# Designing a minibinder for a bacterial DUF503 protein

The target is a bacterial protein containing a DUF503 domain. Its site is a face of β-strands bordered by loops and helices, and the binder is a helical protein of 83 residues. Structures here are modeled, and each verdict on binding is a prediction drawn from them, not a measurement.

Target: MTIGLLEVKIKIDNSHSLKEKRMILRSLKERLRNKFNIAISEVGEQDKWQISQLCLVSVNTDKRFLNSLLCKIMEFIQNFPQIEVIDYHTEFI

Starting binder: NLAGFSPALKQRIFMPGLGAILKRRLKKRGLSKRYKPVYEDARRQARETIRENLGEVEEYIREEKDEELREALEEELEEYRRQ

Co-folded model of the target and the binder:
Amino acid sequence: MTIGLLEVKIKIDNSHSLKEKRMILRSLKERLRNKFNIAISEVGEQDKWQISQLCLVSVNTDKRFLNSLLCKIMEFIQNFPQIEVIDYHTEFI
Amino acid sequence: NLAGFSPALKQRIFMPGLGAILKRRLKKRGLSKRYKPVYEDARRQARETIRENLGEVEEYIREEKDEELREALEEELEEYRRQ
């Protein structure tokens, strides 16, 4: 079994409170869970209004499948409204 | 018989094991605290999946040859039954 892990740091444009950030993050996370078979949570920058560190994970026996999945997730995030990707990295564990 | 599982069902069955596997592998790296929210999300989804697909999960465990995945699924099934 291989775990594909993606950490991504994002900027949330025009967020003026933690409440606004949480609403946008909830929408993003729900859409990702509905479209992809992943676990996801915020793992850093919880106290920032316009920055979040997200972690997504999935599992499969096929590492090539996982790599393709993580690429598709990155494309989805990069095209999500009000979201800018600052940086990201992937790991297979 | 794993041949009777659709690719979509197989992926859903792998998710219940994800939390336990992730916790074990990240514990060895000293990172489990940082990723606790992610494996908690995986564990929450595991309970929902088991509730909706109990018979399929039990059948998968009996036939799964990957020891790590089987043990992870057994752990999640035990947790589900205690609640």
């Amino acid at each position: 079994m291989t775990i594909g892990l993606l950490e991504v740091k994002i900027k949330i444009d025009n967020s003026h409170s933690l409440k606004e950030k949480r609403m946008i993050l909830r929408s993003l996370k729900e859409r990702l869970r509905n479209k992809f078979n992943i676990a996801i949570s915020e793992v850093g920058e919880q106290d920032k209004w316009q920055i979040s560190q997200l972690c997504l994970v999935s599992v499969n026996t096929d590492k090539r499948f996982l790599n393709s999945l993580l690429c598709k997730i990155m494309e989805f995030i990069q095209n999500f409204p009000q979201i800018e990707v600052i940086d990201y990295h992937t790991e297979f564990i | 018989n794993l041949a009777g599982f659709s690719p979509a069902l197989k992926q859903r069955i792998f998710m219940p094991g994800l939390g336990a596997i992730l916790k074990r592998r990240l514990k060895k790296r000293g990172l489990s605290k940082r990723y606790k929210p992610v494996y908690e999300d995986a564990r929450r989804q595991a309970r929902e999946t088991i509730r909706e697909n109990l018979g399929e999960v039990e059948e998968y465990i009996r036939e799964e040859k990957d020891e790590e995945l089987r043990e992870a699924l057994e752990e999640e099934l035990e947790e589900y039954r205690r609640q």

Each design adds substitutions to the running best and replaces it only if predicted binding improves.

## Helix 1 and the target surface beneath it

F14Y+P37G, placed in the starting binder, shifts predicted binding strongly in the favorable direction. In helix 1, Tyr14 keeps the phenylalanine's contacts with target Met1, Asn60 and Thr61, reaches Val59, and hydrogen-bonds to Thr61. Position 37 only grazes the target either way, but losing a proline may relax helix 2. Either substitution could be responsible, and both carry forward.

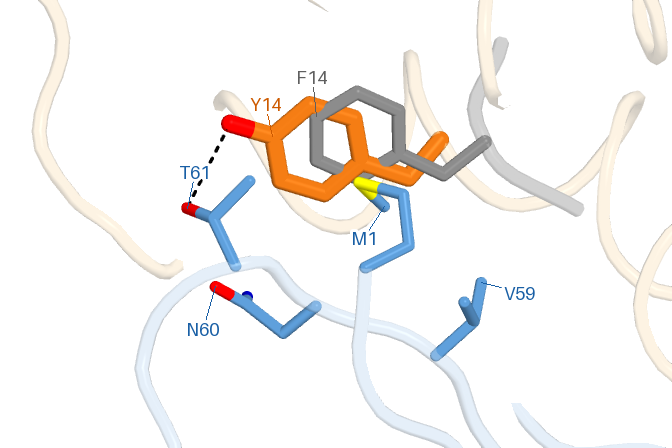
F14Y beside target Met1, Val59, Asn60 and Thr61, with the old side chain gray, the new one orange and target residues blue. These views use one predicted model apiece and draw its polar contacts as dashes; a bond that most other predictions lack is treated as absent in the text.

I21L+L69F seems to leave predicted affinity intact. Leu21 keeps target Ile3 but loses Met1, while Phe69 in helix 4 rests on Met1 as the leucine does. Both positions stay hydrophobic. The bond from binder Tyr14 to target Thr61 disappears without evident cost.

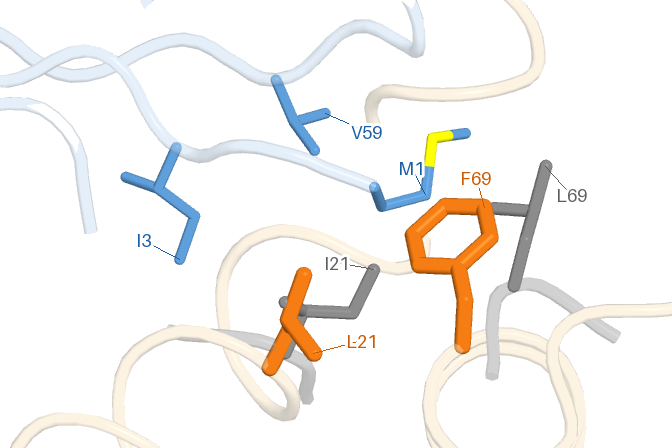
I21L+L69F with target Met1, Ile3 and Val59.

The binder carrying Q11M+D41Q underperforms the running best in modeled binding. Gln11 in helix 1 hydrogen-bonds to target Asn37, Ser58, Val59 and Asn60, whereas methionine offers only nonpolar contact with target Asn37, Phe65 and Leu69. In helix 2, Gln41 gives up the aspartate's salt bridge to target Arg33 and its bond to the Ile40 backbone. Either polar loss could account for the decline.

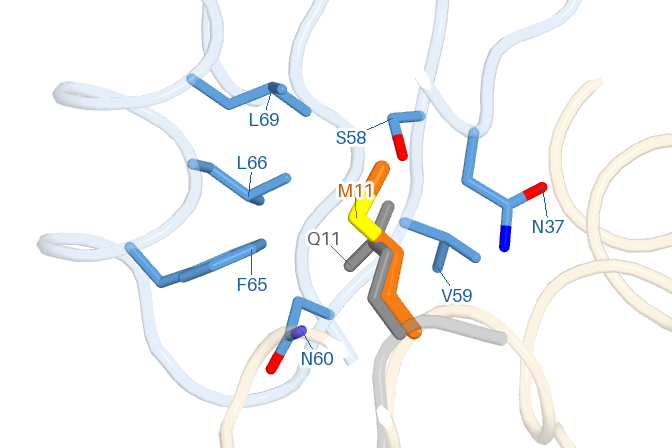
Q11M among target Asn37, Ser58, Val59, Asn60, Phe65, Leu66 and Leu69.

For P7I+L22F, the call on predicted binding is flat. Phe22 extends the leucine's contact with target Ile3 to Leu5, Val57 and Ile93, so this hydrophobic patch appears to have room for a ring. However, Ile7 loses the proline's contact with target Phe65, and binder Gln11 sheds hydrogen bonds. Gains and losses may cancel.

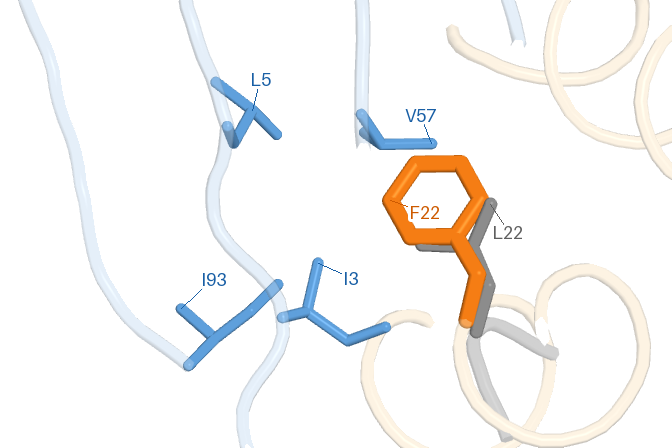
L22F against target Ile3, Leu5, Val57 and Ile93.

Placing Y14K+R25Q in the running best shifts computed binding unfavorably. Lys14 only brushes the target loop at Asn60 and Thr61, where the tyrosine ring lies snugly. Gln25 still touches target Ile93 but lacks the arginine's bonds to the backbones of Met1 and Ile93. These are the two ends of the target chain, which a long side chain with several hydrogen-bond donors is suited to bridge.

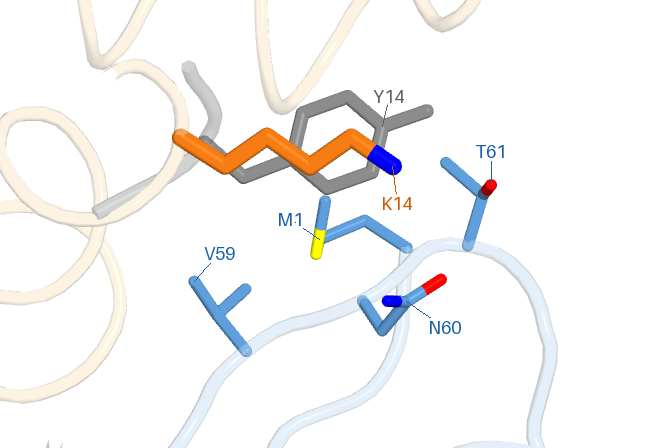
Y14K near target Met1, Val59, Asn60 and Thr61.

## Helix 2 and the periphery

P16A+Q45I seems to enhance predicted affinity. In helix 2, Ile45 trades the glutamine's hydrogen bond to the target Ile38 backbone for nonpolar contact with Ala39. Position 16 stays off the target, but replacing proline with alanine may steady helix 1, and neighboring Met15 gains contact with target Ser58. The pair carries forward into the new running best.

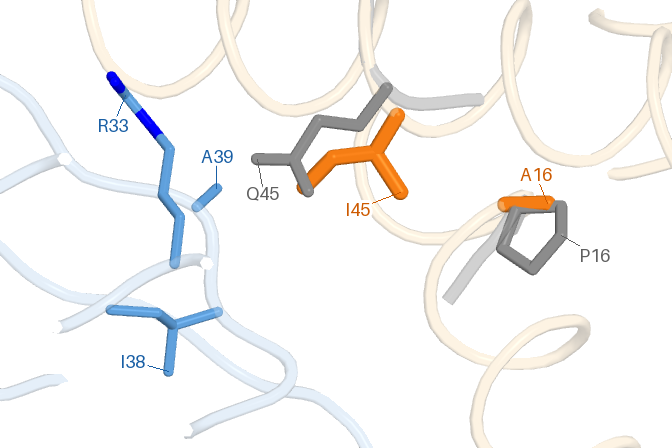
Q45I+P16A, with target Arg33, Ile38 and Ala39.

With R34K+E64T, the binder matches the running best in predicted binding. Lys34 in helix 2 preserves the salt bridge to target Glu7 while losing the arginine's contact with Val43, suggesting that charge is what counts here. Position 64 lies in a loop and engages the target in neither form.

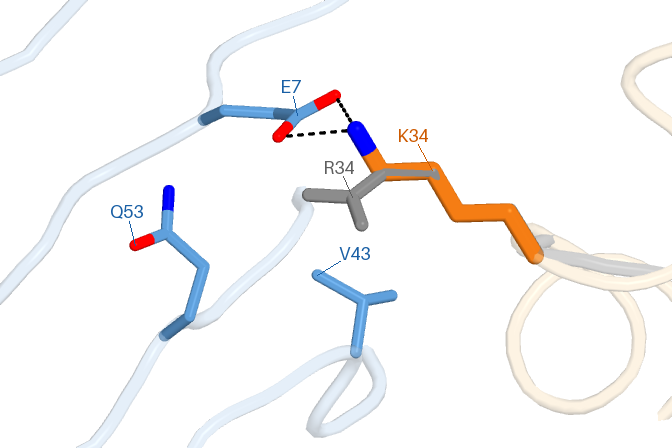
R34K with target Glu7, Val43 and Gln53.

Modeled binding is flat for G4D+K28R. Neither position 4, in a loop, nor position 28, in helix 1, holds a lasting contact before or after, which fits the lack of effect.

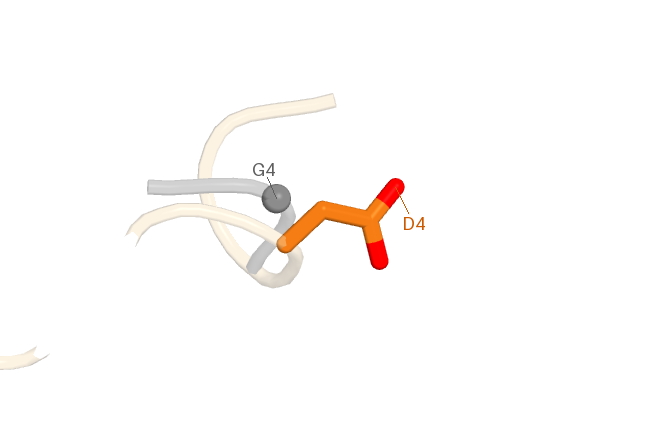
G4D, with no target residue close enough to draw.

R34K+K65E leaves predicted binding where it is. Lysine again pairs with target Glu7 and lets go of Val43. The charge reversal at binder position 65 falls in a loop that offers it no target partner.

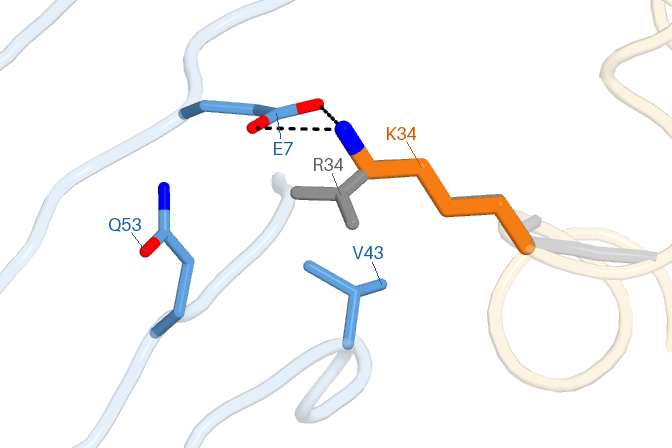
R34K beside target Glu7, Val43 and Gln53.

N1S+R44E appears to preserve computed affinity. Arg44 in helix 2 sits near target Arg33, and glutamate removes that pairing of like charges without forming a stable salt bridge. The repulsion is therefore probably minor. Binder residue 1 stays clear of the target.

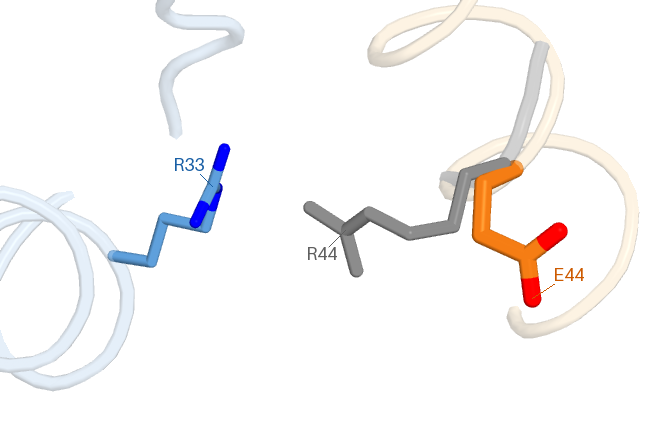
R44E and target Arg33.

## The Asn37–Ile40 stretch and the edges of the site

The design with M15Y+D41E falls far below the running best in predicted binding. Tyr15 keeps the methionine's contacts with target Asn37, Ile38 and Ser58, reaches Val59, and hydrogen-bonds to Ser58 and the Asn37 backbone. The longer Glu41 retains the salt bridge to target Arg33 but loses the Ile40 backbone bond, and binder Leu22 leaves target Val57. These contacts alone hardly explain so large a drop, though a rigid ring at 15 may wedge the helix out of place.

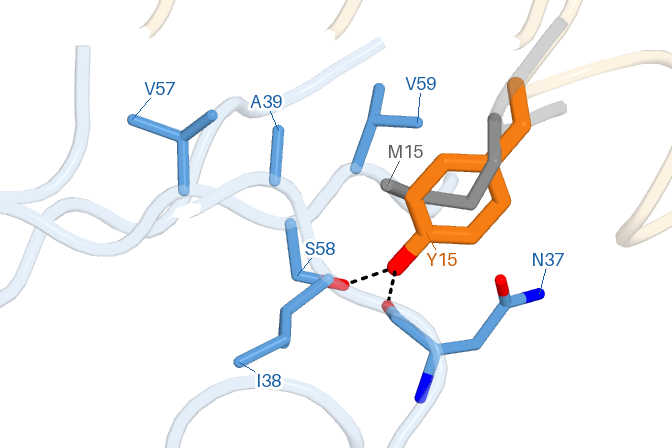
M15Y among target Asn37, Ile38, Ala39, Val57, Ser58 and Val59.

For R34K+E48R, expected binding is flat. The salt bridge to target Glu7 once more survives the switch to lysine. Position 48, farther along helix 2, finds no target partner with either charge.

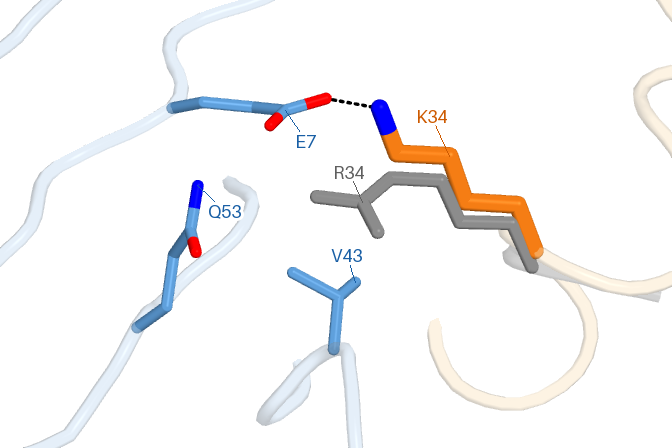
R34K near target Glu7, Val43 and Gln53.

Adding I21Q+E68H does not move predicted binding appreciably. Polar Gln21 only skims target Met1 and Ile3, which the isoleucine covers, while binder Arg25 moves against Ile3 and may compensate. His68 in helix 4 loses what is merely a faint contact with Met1.

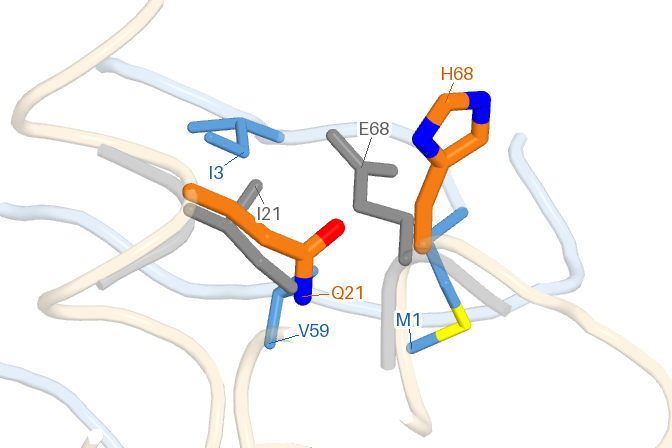
I21Q+E68H with target Met1, Ile3 and Val59.

G4L+I45Q seems to leave modeled affinity intact. Leu4 stays off the target, and the restored Gln45 regains its bond to the Ile38 backbone in place of contact with Ala39. Position 45 apparently works either way, which points toward P16A as the source of the earlier gain without isolating it.

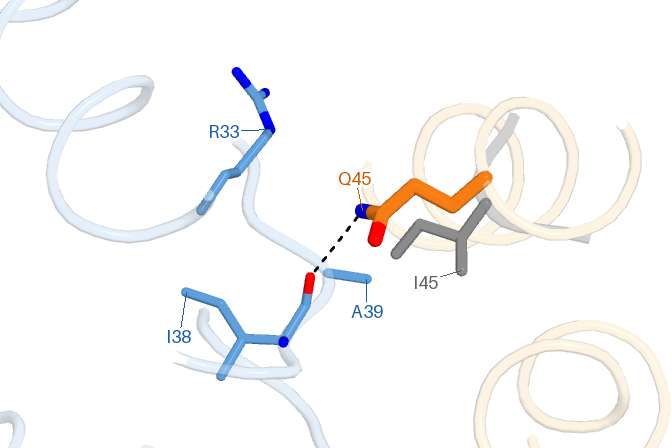
I45Q beside target Arg33, Ile38 and Ala39.

Carrying R12V+D41H, the binder is level with the running best in predicted binding. Position 12 just brushes target Asn37 in both forms. His41 loses the salt bridge but lies against target Arg33 and Ala39 and keeps the Ile40 backbone bond. Gln41 and Glu41 both lack that bond and occur in poorer designs, so it may matter more than charge, although their accompanying substitutions cloud the comparison.

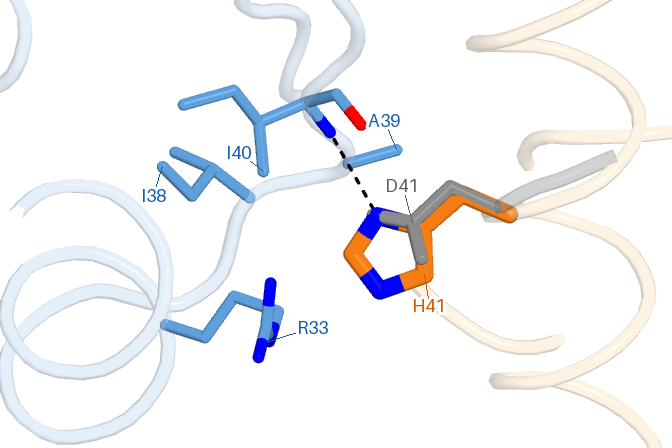
D41H with target Arg33, Ile38, Ala39 and Ile40.

Predicted binding is down for Y14A+A42G. Ala14 is too short to cover target Met1, Asn60 and Thr61, echoing the loss of contact with lysine. Position 42 only grazes target Ala39, but glycine could loosen helix 2 and share the blame.

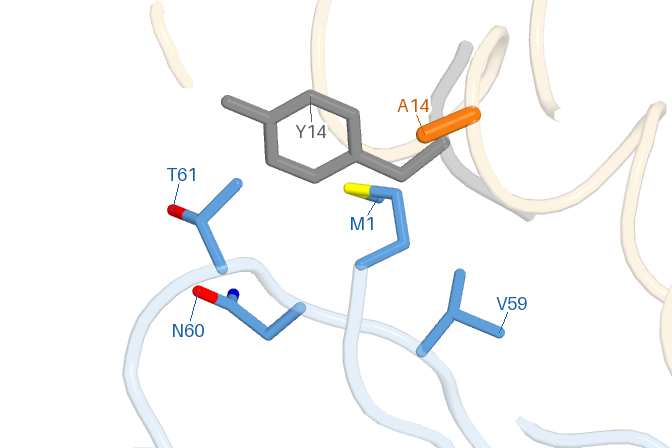
Y14A near target Met1, Val59, Asn60 and Thr61.

M15F+I45Y shifts computed binding unfavorably. Phe15 adds target Val59 to the methionine's contacts, and Tyr45 moves from Ala39 to Ile38, bonding to its backbone. Elsewhere, binder Gln11, Ile21 and Leu69 lose target Phe65, Ile3 and Met1, respectively. Both designs with a ring at 15 decline, consistent with bulk there disturbing the fit.

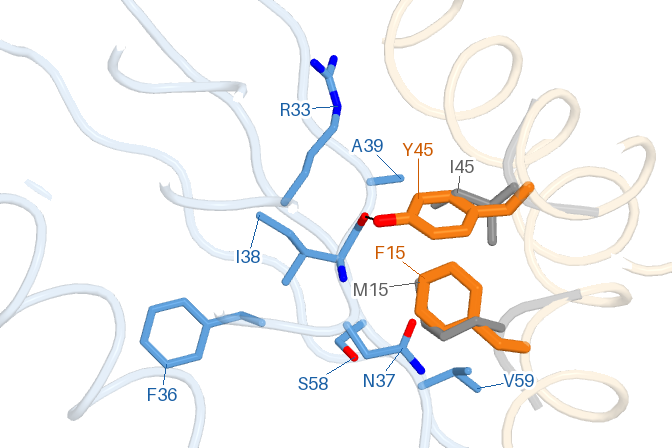
M15F+I45Y with target Arg33, Phe36, Asn37, Ile38, Ala39, Ser58 and Val59.

## The central strands and the Met1 corner

I21A+V38K seems to diminish predicted affinity sharply, and the binder can no longer be placed reliably on the target. In the running best, Val38 of helix 2 nestles against target Ser41, Cys55 and Val57, where a long, charged lysine would probably be crowded and lack a partner. Ala21 would shrink the contact with target Met1 and Ile3. Since position 21 tolerates leucine and glutamine, V38K is the likelier cause.

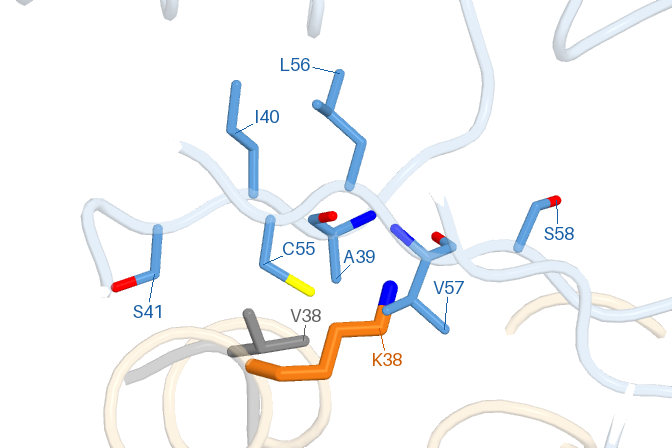
V38K laid onto the earlier design's pose, with target Ala39, Ile40, Ser41, Cys55, Leu56, Val57 and Ser58.

The binder with Y14F+I21L matches the running best in modeled binding. Phe14 covers target Met1, Asn60 and Thr61 just as tyrosine does, while Leu21 makes only light contact with Ile3 and Val59. The hydroxyl thus looks dispensable, hinting that P37G contributes to the first gain, though it is never tested alone.

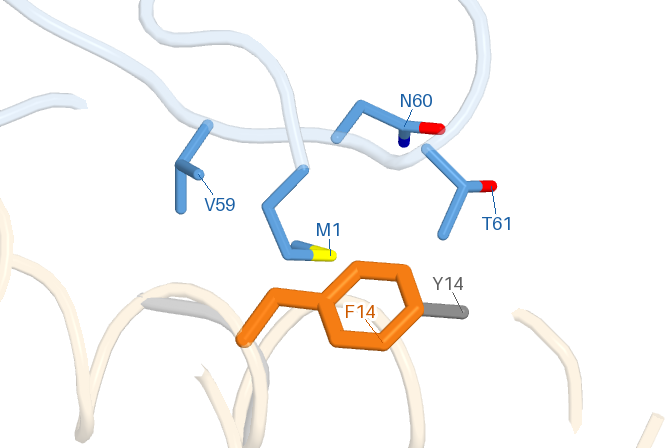
Y14F against target Met1, Val59, Asn60 and Thr61.

## The final complex

The best design overall is F14Y+P16A+P37G+Q45I. It is predicted to bind far better than the starting binder, and its interface is modeled with confidence.

Final binder: NLAGFSPALKQRIYMAGLGAILKRRLKKRGLSKRYKGVYEDARRIARETIRENLGEVEEYIREEKDEELREALEEELEEYRRQ

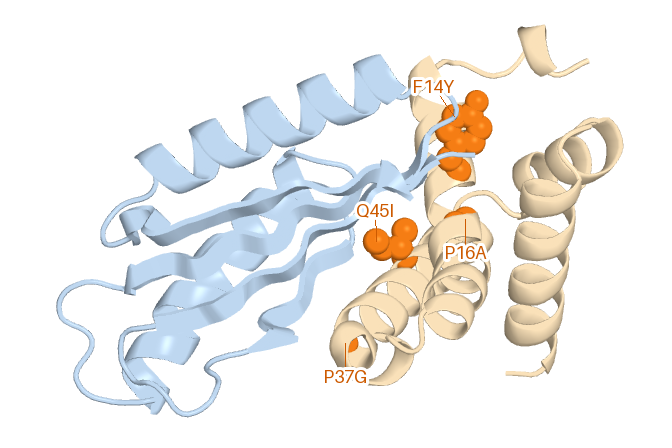
The final complex, with the target pale blue, the binder pale orange and side chains that differ from the start as orange spheres.

## What the target wants

The predictions favor two helices laid across the target's strands. Binder Leu18, Leu22, Tyr35 and Val38 cover the largely hydrophobic center formed by target Ile3, Leu5, Cys55, Val57 and Val59. Position 38 appears to need a compact nonpolar side chain, while 22 can accommodate phenylalanine. Leu18 and Tyr35 are never varied, so their importance rests on contacts alone. Position 14 does best with an aromatic ring against target Met1, Asn60 and Thr61, and position 15 with flexible methionine.

Around that center, the models favor arginine or lysine at 34 for target Glu7, and aspartate or histidine at 41 to bond to the target Ile40 backbone. Gln11 and Arg25 are worth keeping, as is the untested Arg29, which pairs with target Glu91. Positions 21, 44 and 45 are more forgiving.

The predictions argue against charge at 38, rings at 15, losing the ring at 14 and losing the backbone bond at 41. Both improving designs remove a proline from a helix, so helical prolines are probably best avoided too. All these preferences are inferred from paired substitutions.